Biochemist: The target is a bacterial DUF1425 domain-containing protein: MKSVTVAFFALLLIFGCADKMSVKVVDNSIEGDIKVLSVNERIQEGGDLKEIQLHGENQTDAYIKLRYRVEWKDKDGFSVESLQSSWRELPVYKNADFNIRLIAPSPKAVKYMIFINK

The starting nanobody, numbered sequentially, is: QVQLQESGGGLVQAGGSLRLSCTYSGQTSGINIFGWFRQAPGKERETVATINIFFKLTQYADAVKGRFTISRDNAKDTVYLEMNSLKPEDTAVYYCASSSWFTLGGDFDNWGQGTQVTVSS

Structure prediction before any mutation:
């Protein structure tokens, strides 16, 4: 079960105002353990690829082996395939900072979601 | 679809304060990030502030750091932009936007109509 992908649950509200939908993005395995300090974007120097830097911190007194993956989308919301969609591991010592650097797989990849769990 | 409506714009003197509100409705449960953007006449639209609900992270353009604050009130379905120490260069139309995906560069999914903020000398 360690490889279970963090599931983003869509909670459909079924009552008179059915147009309102509640979606909880939940990964309780790292809630309170990890703090995201910043997420920065730029276009790489000399190119047209988006670069993302996520800076975070292990908030615990314990070693954590993080797992992360990224899904990229174009401006219209269509998936842009990349190897970044597979889980990767990042060991983080107690109370240590970490950085995740991501390069868009193509210039059309302008939207993203970063998934992090243990 | 998500509906966004800005309010609270107006005329204010330099050094003054203003709070913008963005009320959201519709299919809002999938929203992960809200942003405030602004566009002055003859300039490109620029990011002012973002709030990432998933990471619980707020971020600001350098030009507004320390003066502006983005916040969200879940009970009122509203995102705010508190603007203090306003300068004439803050004069612009301010837009609220939302996205189901992370982005900081203006490719947000849904946009409000904008509210004018004018800062006089």
């Amino acid at each position: 079960m360690k490889s279970v992908t963090v599931a983003f649950f869509a909670l459909l509200l079924i009552f008179g105002c059915a147009d309102k939908m509640s979606v909880k993005v939940v990964d309780n395995s790292i809630e309170g353990d990890i703090k995201v300090l910043s997420v920065n974007e730029r276009i790489q120097e000399g190119g047209d690829l988006k670069e993302i830097q996520l800076h975070g911190e292990n908030q615990t007194d314990a070693y954590i082996k993080l797992r992360y993956r990224v899904e990229w989308k174009d401006k219209d919301g269509f998936s842009v395939e990349s190897l970044q969609s597979s889980w990767r591991e990042l060991p983080v010592y107690k109370n240590a900072d970490f950085n995740i650097r991501l390069i868009a797989p193509s210039p059309k990849a302008v939207k993203y979601m970063i998934f992090i769990n243990k | 679809q998500v509906q966004l409506q800005e309010s609270g714009g107006g005329l204010v003197q330099a050094g003054g304060s203003l709070r913008l509100s963005c009320t959201y409705s519709g299919q809002t449960s999938g929203i992960n990030i809200f942003g405030w953007f602004r566009q002055a006449p003859g300039k490109e639209r620029e990011t002012v502030a973002t709030i990432n609900i998933f990471f619980k992270l707020t971020q600001y353009a350098d030009a507004v750091k320390g003066r502006f604050t983005i916040s969200r009130d879940n009970a009122k379905d509203t995102v705010y932009l508190e603007m203090n120490s306003l300068k004439p260069e803050d004069t612009a139309v301010y837009y609220c936007a939302s996205s189901s995906w992370f982005t900081l560069g203006g490719d947000f999914d849904n946009w409000g109509q904008g509210t004018q903020v004018t800062v006089s000398s």

Structural biologist: All structures and binding effects here are computed predictions, not laboratory measurements.

Biochemist: What does F55L, in the nanobody's CDR2, do in the first round?

Structural biologist: Predicted affinity falls, so the starting design remains the baseline. Phe55 rests against the target's Val36, Val39, Leu54 and Ile116, whereas the leucine variant has no reliable placement. Leucine is also hydrophobic, but may be too small to cover that patch.

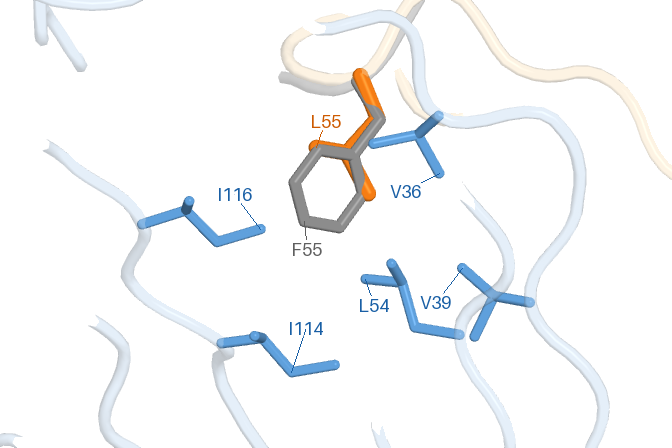
F55L is overlaid on the earlier pose near Val36, Val39, Leu54 and Ile116, with the old side chain gray, the new one orange and target residues blue. Throughout, dashed lines are the polar contacts of just the one model drawn; some don't hold up in repeat predictions, and the text doesn't count them.

Biochemist: And F54S, next door?

Structural biologist: Predicted affinity rises sharply, making this the baseline. Phe54 lay against target Phe8 and Val25. Serine keeps only Val25, while the binder's Phe55 gains target Val26. A small side chain may let the loop settle better.

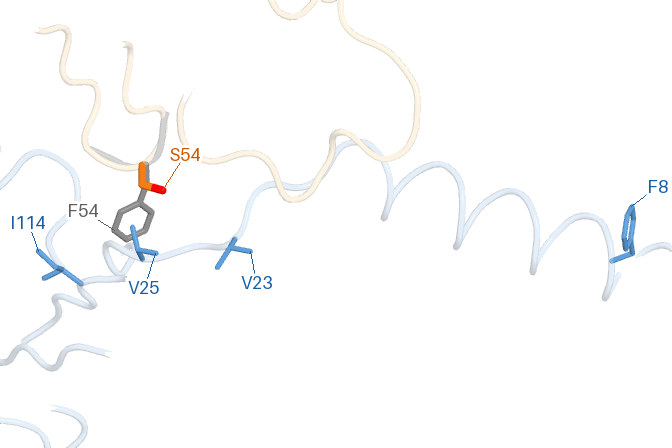
F54S is shown with target Phe8, Val23, Val25 and Ile114.

Biochemist: What about F102M with D107L, both in CDR3?

Structural biologist: The pair is predicted to be severely damaging. Phe102 contacts target Tyr112 and Met113 and forms a backbone-to-backbone hydrogen bond with Tyr112, while Asp107's backbone bonds to target Lys111. The variant cannot be placed confidently, and either mutation could be responsible.

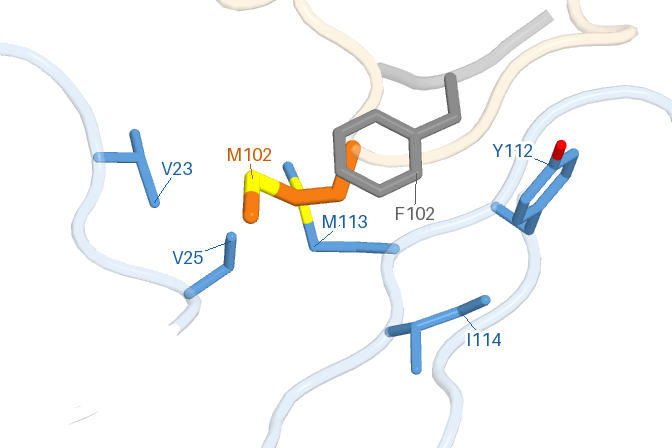
F102M is overlaid on the earlier pose near target Tyr112, Met113 and Ile114.

Biochemist: How does Q59W, in CDR2, fare?

Structural biologist: Predicted affinity falls steeply. Gln59 hydrogen-bonds to the backbone of target Val39, and with tryptophan the binding mode becomes uncertain. A rigid indole probably cannot reproduce the flexible amide's reach to that strand.

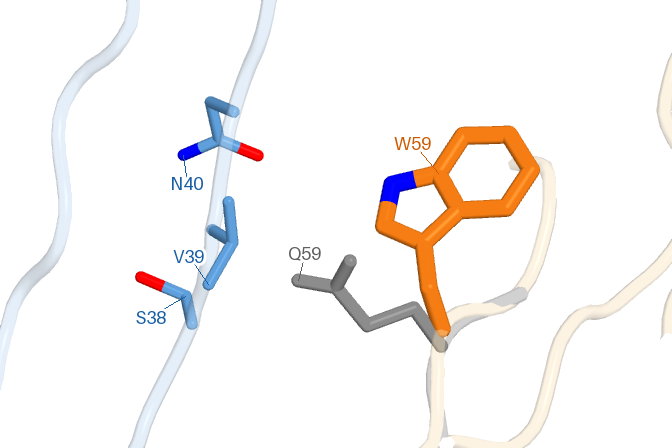
Q59W is overlaid on the earlier pose near target Ser38, Val39 and Asn40.

Biochemist: What happens with S54I?

Structural biologist: It is predicted to be very damaging. Serine sits against target Val25, but isoleucine loses that contact and only grazes Val26. As with phenylalanine, hydrophobic bulk seems to suit this spot poorly.

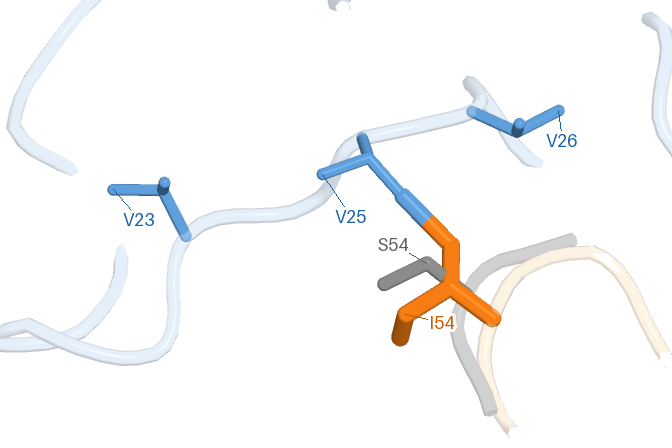
S54I is shown with target Val23, Val25 and Val26.

Biochemist: And L57I, also in CDR2?

Structural biologist: There is a large fall in predicted affinity. Leu57 lies along target Ser38 and Val39. Isoleucine reaches Val36 and Leu37 as well, but the nanobody shifts. Branching nearer the backbone may disturb the fit, despite the wider contact.

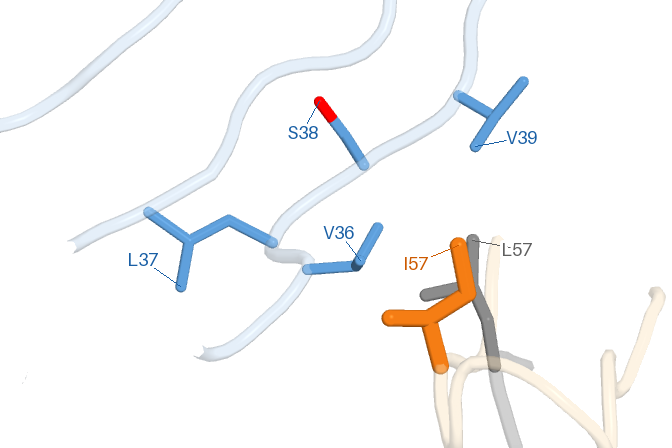
L57I is shown with target Val36, Leu37, Ser38 and Val39.

Biochemist: What does L57Y give?

Structural biologist: Predicted affinity again falls heavily. Leucine's contact with target Ser38 and Val39 gives way to an uncertain complex. Tyrosine's ring may be the wrong shape for that strand.

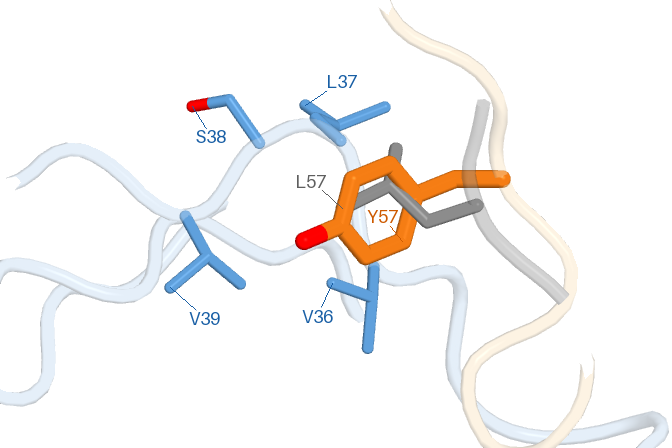
L57Y is shown with target Val36, Leu37, Ser38 and Val39.

Biochemist: How about T103V, in CDR3?

Structural biologist: That is predicted to be highly damaging. Thr103 only brushes target Glu41, Lys50, Val110 and Tyr112, yet the similarly shaped valine leaves no dependable pose. These light contacts don't explain it, though the hydroxyl might support the loop.

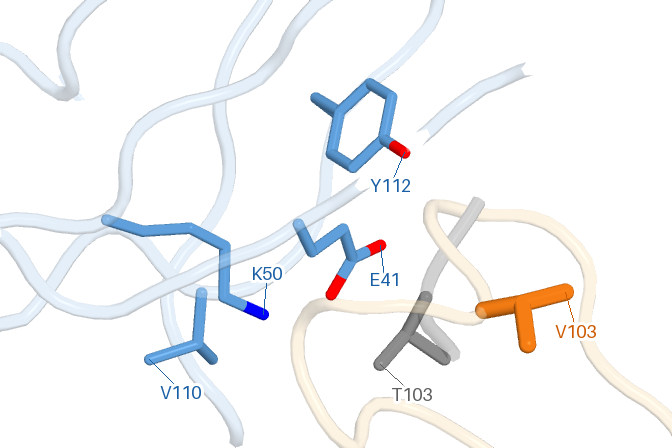
T103V is overlaid on the earlier pose near target Glu41, Lys50, Val110 and Tyr112.

Biochemist: What comes of L57T?

Structural biologist: Predicted affinity falls a long way, and the nanobody's position is unresolved. Threonine is shorter and more polar, so it probably cannot replace leucine against target Ser38 and Val39.

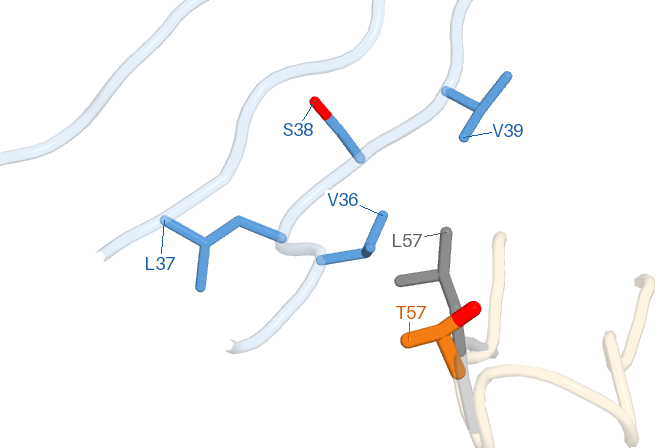
L57T is overlaid on the earlier pose near target Val36, Leu37, Ser38 and Val39.

Biochemist: And S100G, in CDR3?

Structural biologist: It is predicted to be tolerated, with no clear gain, and is not kept. Either residue just skims target Met113. Elsewhere, the binder's Leu104 gains target Lys50, Ile52 and Trp72 but loses its backbone hydrogen bond to Glu41. Phe102 leaves target Met113, and Asp107 loses its bond to Lys111. The gains and losses appear to cancel.

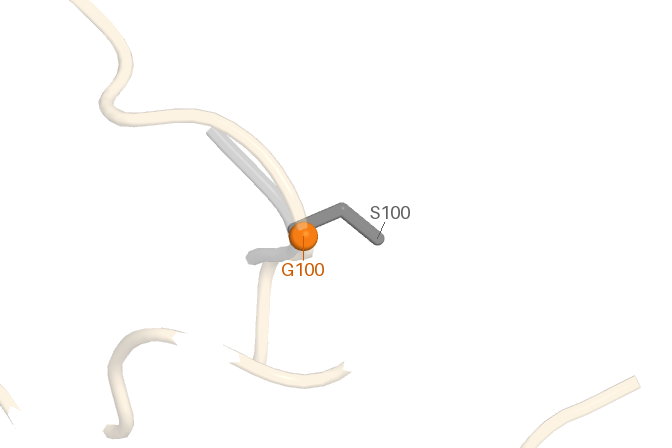
S100G is shown with no target residue close enough to draw.

Biochemist: What does this round's F102Y do?

Structural biologist: Predicted affinity falls markedly. Tyrosine keeps the contact and backbone bond with target Tyr112 but loses Met113, and the pose moves. The binder's Phe55 leaves target Val26, and the backbone bonds from Leu104 to target Glu41 and Asp107 to target Lys111 disappear. The added hydroxyl may be hard to accommodate on this nonpolar surface.

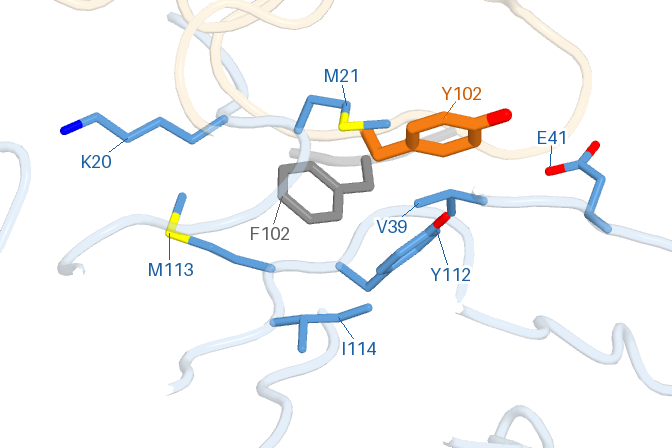
F102Y is shown with target residues including Tyr112, Met113 and Ile114.

Biochemist: And F102L together with D107F?

Structural biologist: The combination is predicted to be strongly damaging. No trustworthy pose remains to show position 102 meeting target Tyr112 and Met113, or position 107 bonding to Lys111. Losing the ring at 102 could matter, but so could the hydrophobic replacement at 107.

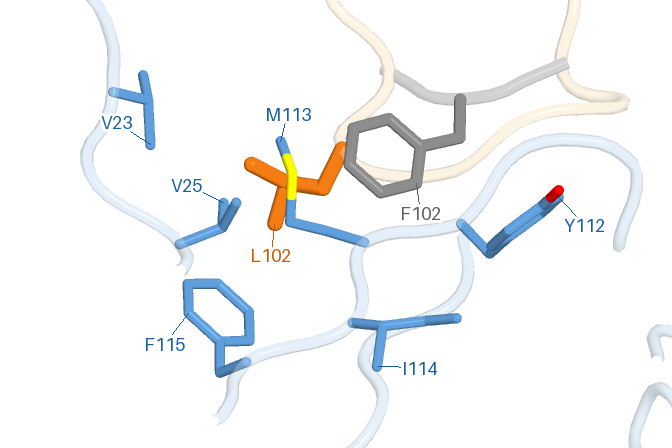
F102L is overlaid on the earlier pose near target Tyr112, Met113 and Ile114.

Biochemist: What is the result for L57F?

Structural biologist: Predicted affinity falls substantially, with no settled placement. Since isoleucine, tyrosine and threonine also fare badly, the fit against target Ser38 and Val39 seems to depend on leucine's particular shape.

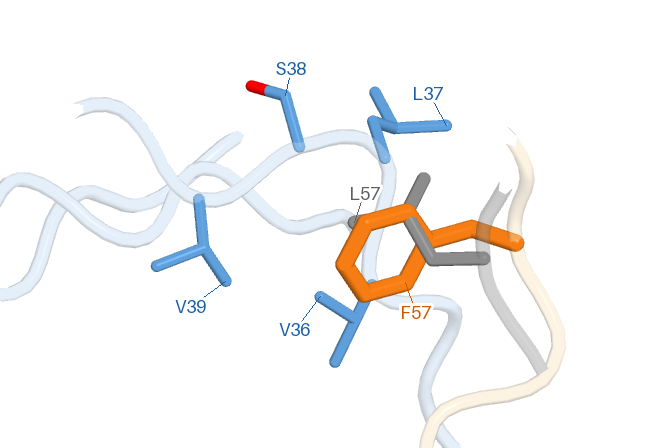
L57F is shown with target Val36, Leu37, Ser38 and Val39.

Biochemist: What about S29D in CDR1, combined with F102W?

Structural biologist: Together they are predicted to be advantageous, and both enter the baseline. Ser29 touched target Asp19 and Met21, while Asp29 has no lasting contact. Trp102 preserves phenylalanine's interactions with target Tyr112 and Met113 and adds Val25 and Ile114. The binder's Leu104 gains target Lys50 and Ile52 and trades its backbone bond to Glu41 for one to Val110's backbone. Asp107 loses its bond to target Lys111. The broader ring plausibly covers more hydrophobic surface, but neither mutation appears alone, so the credit cannot be divided.

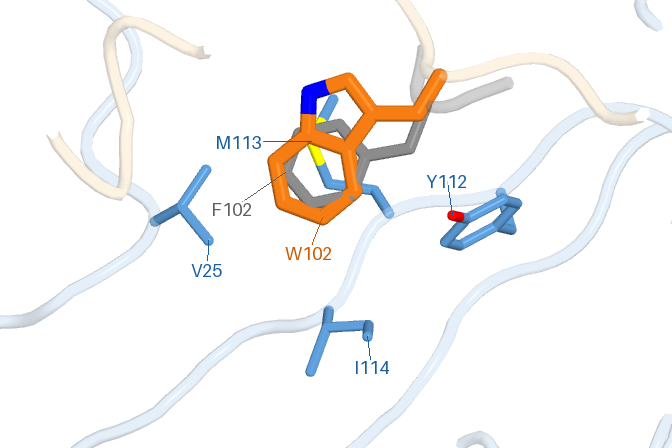
F102W is shown with target Val25, Tyr112, Met113 and Ile114.

Biochemist: How does N52F, in CDR2, compare?

Structural biologist: Predicted affinity is about unchanged, and the baseline stands. Asn52 has no persistent target contact. Phenylalanine reaches target Val39, and the binder's Asn32 gains Met113, but these additions bring no evident benefit.

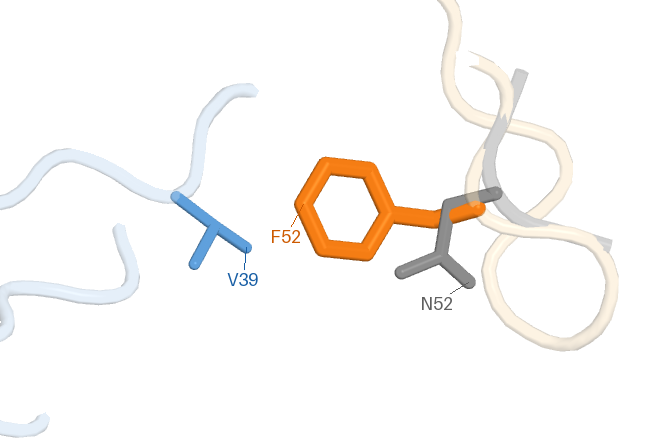
N52F is shown with target Val39.

Biochemist: And D109Y, in CDR3?

Structural biologist: It is predicted to be badly damaging. Asp109 forms a salt bridge with target Lys111, which neutral tyrosine cannot make, and the docking becomes unreliable. That charge pair probably anchors the loop.

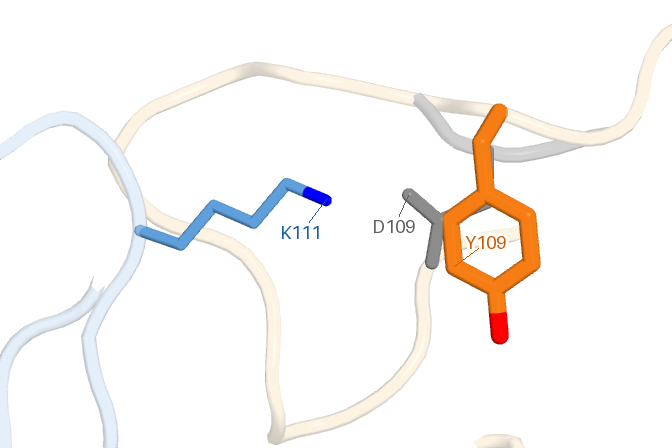
D109Y is overlaid on the earlier pose near target Lys111.

Biochemist: What does S54W do?

Structural biologist: Predicted affinity falls greatly. Tryptophan extends serine's contact with target Val25 to Lys24 and Val26, and the binder's Thr103 gains target Lys111. The added contacts don't explain the loss, but serine now outperforms phenylalanine, isoleucine and tryptophan, suggesting a preference for something small or polar.

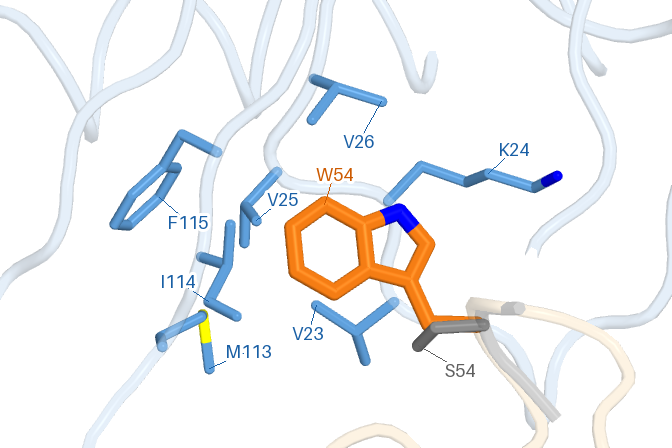
S54W is shown with target residues including Lys24, Val25 and Val26.

Biochemist: What about G105D, in CDR3?

Structural biologist: Predicted affinity rises, and this becomes the baseline. Aspartate keeps glycine's backbone hydrogen bond to target Glu41 and adds a salt bridge with Lys50. That attraction apparently outweighs both the like charge of nearby Glu41 and the loss of the binder's Leu104 contact with it.

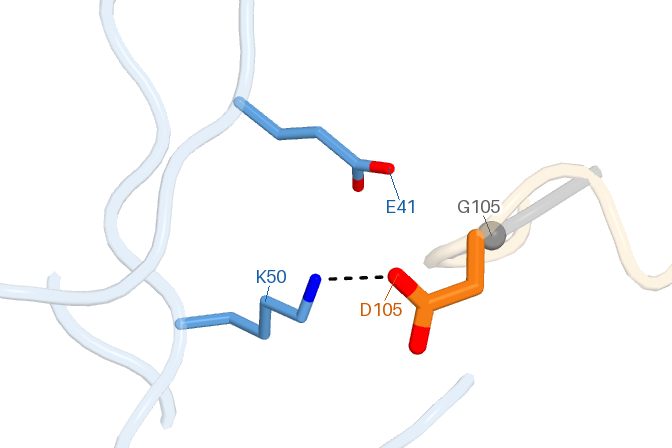
G105D is shown with target Glu41 and Lys50.

Biochemist: And W101R, in the same loop?

Structural biologist: The mutation is predicted to be extremely damaging. Trp101 spreads across target Glu71, Lys73, Lys111, Tyr112 and Met113, while the arginine variant finds no convincing pose. Arginine lacks the broad ring and would probably bring positive charge close to those lysines.

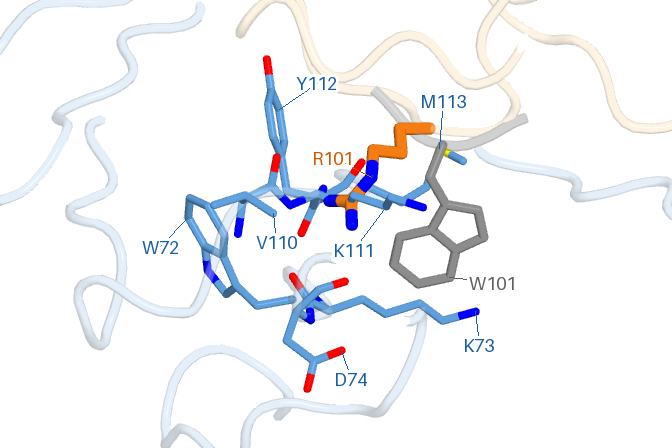
W101R is overlaid on the earlier pose near target Lys73, Lys111, Tyr112 and Met113.

Biochemist: Which design is best overall?

Structural biologist: The one carrying S29D, F54S, F102W and G105D, with a confidently modelled interface and predicted affinity far above the start: QVQLQESGGGLVQAGGSLRLSCTYSGQTDGINIFGWFRQAPGKERETVATINISFKLTQYADAVKGRFTISRDNAKDTVYLEMNSLKPEDTAVYYCASSSWWTLDGDFDNWGQGTQVTVSS

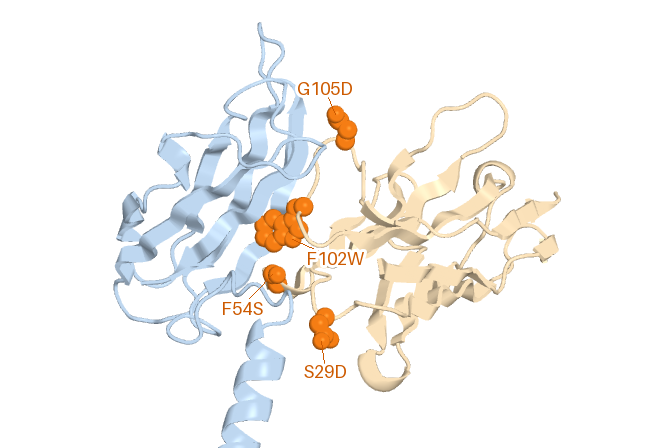
The final complex has the target pale blue, the binder pale orange and side chains differing from the start as orange spheres.

Biochemist: So what does this target want from a binder?

Structural biologist: The predictions favor hydrophobic side chains fitted to its strands, with well-placed polar anchors. In CDR2, that means Phe55 on the patch around target Val36, Val39, Leu54 and Ile116, Leu57 along target residues 36 to 38, and a small serine at 54 beside target Val25. Gln59 bonds to target Val39's backbone. Lys56 pairs with target Glu31, though no mutation tests it.

In CDR3, they favor Trp101 across the surface around target Lys73 and Met113, and a ring without a hydroxyl at 102 against target Tyr112 and Met113. Tryptophan is the best design's choice there, with its benefit inseparable from S29D. Leu104, also unvaried, nestles by target Ile52 and Trp72, while Asp105 and Asp109 pair with target Lys50 and Lys111.

They argue against hydrophobic bulk at 54, shrinking Phe55, and replacing Leu57, Gln59, Trp101, Thr103 or Asp109, at least with the residues tried. Even near-identical side chains can be costly, and extra contacts alone do not ensure higher predicted affinity.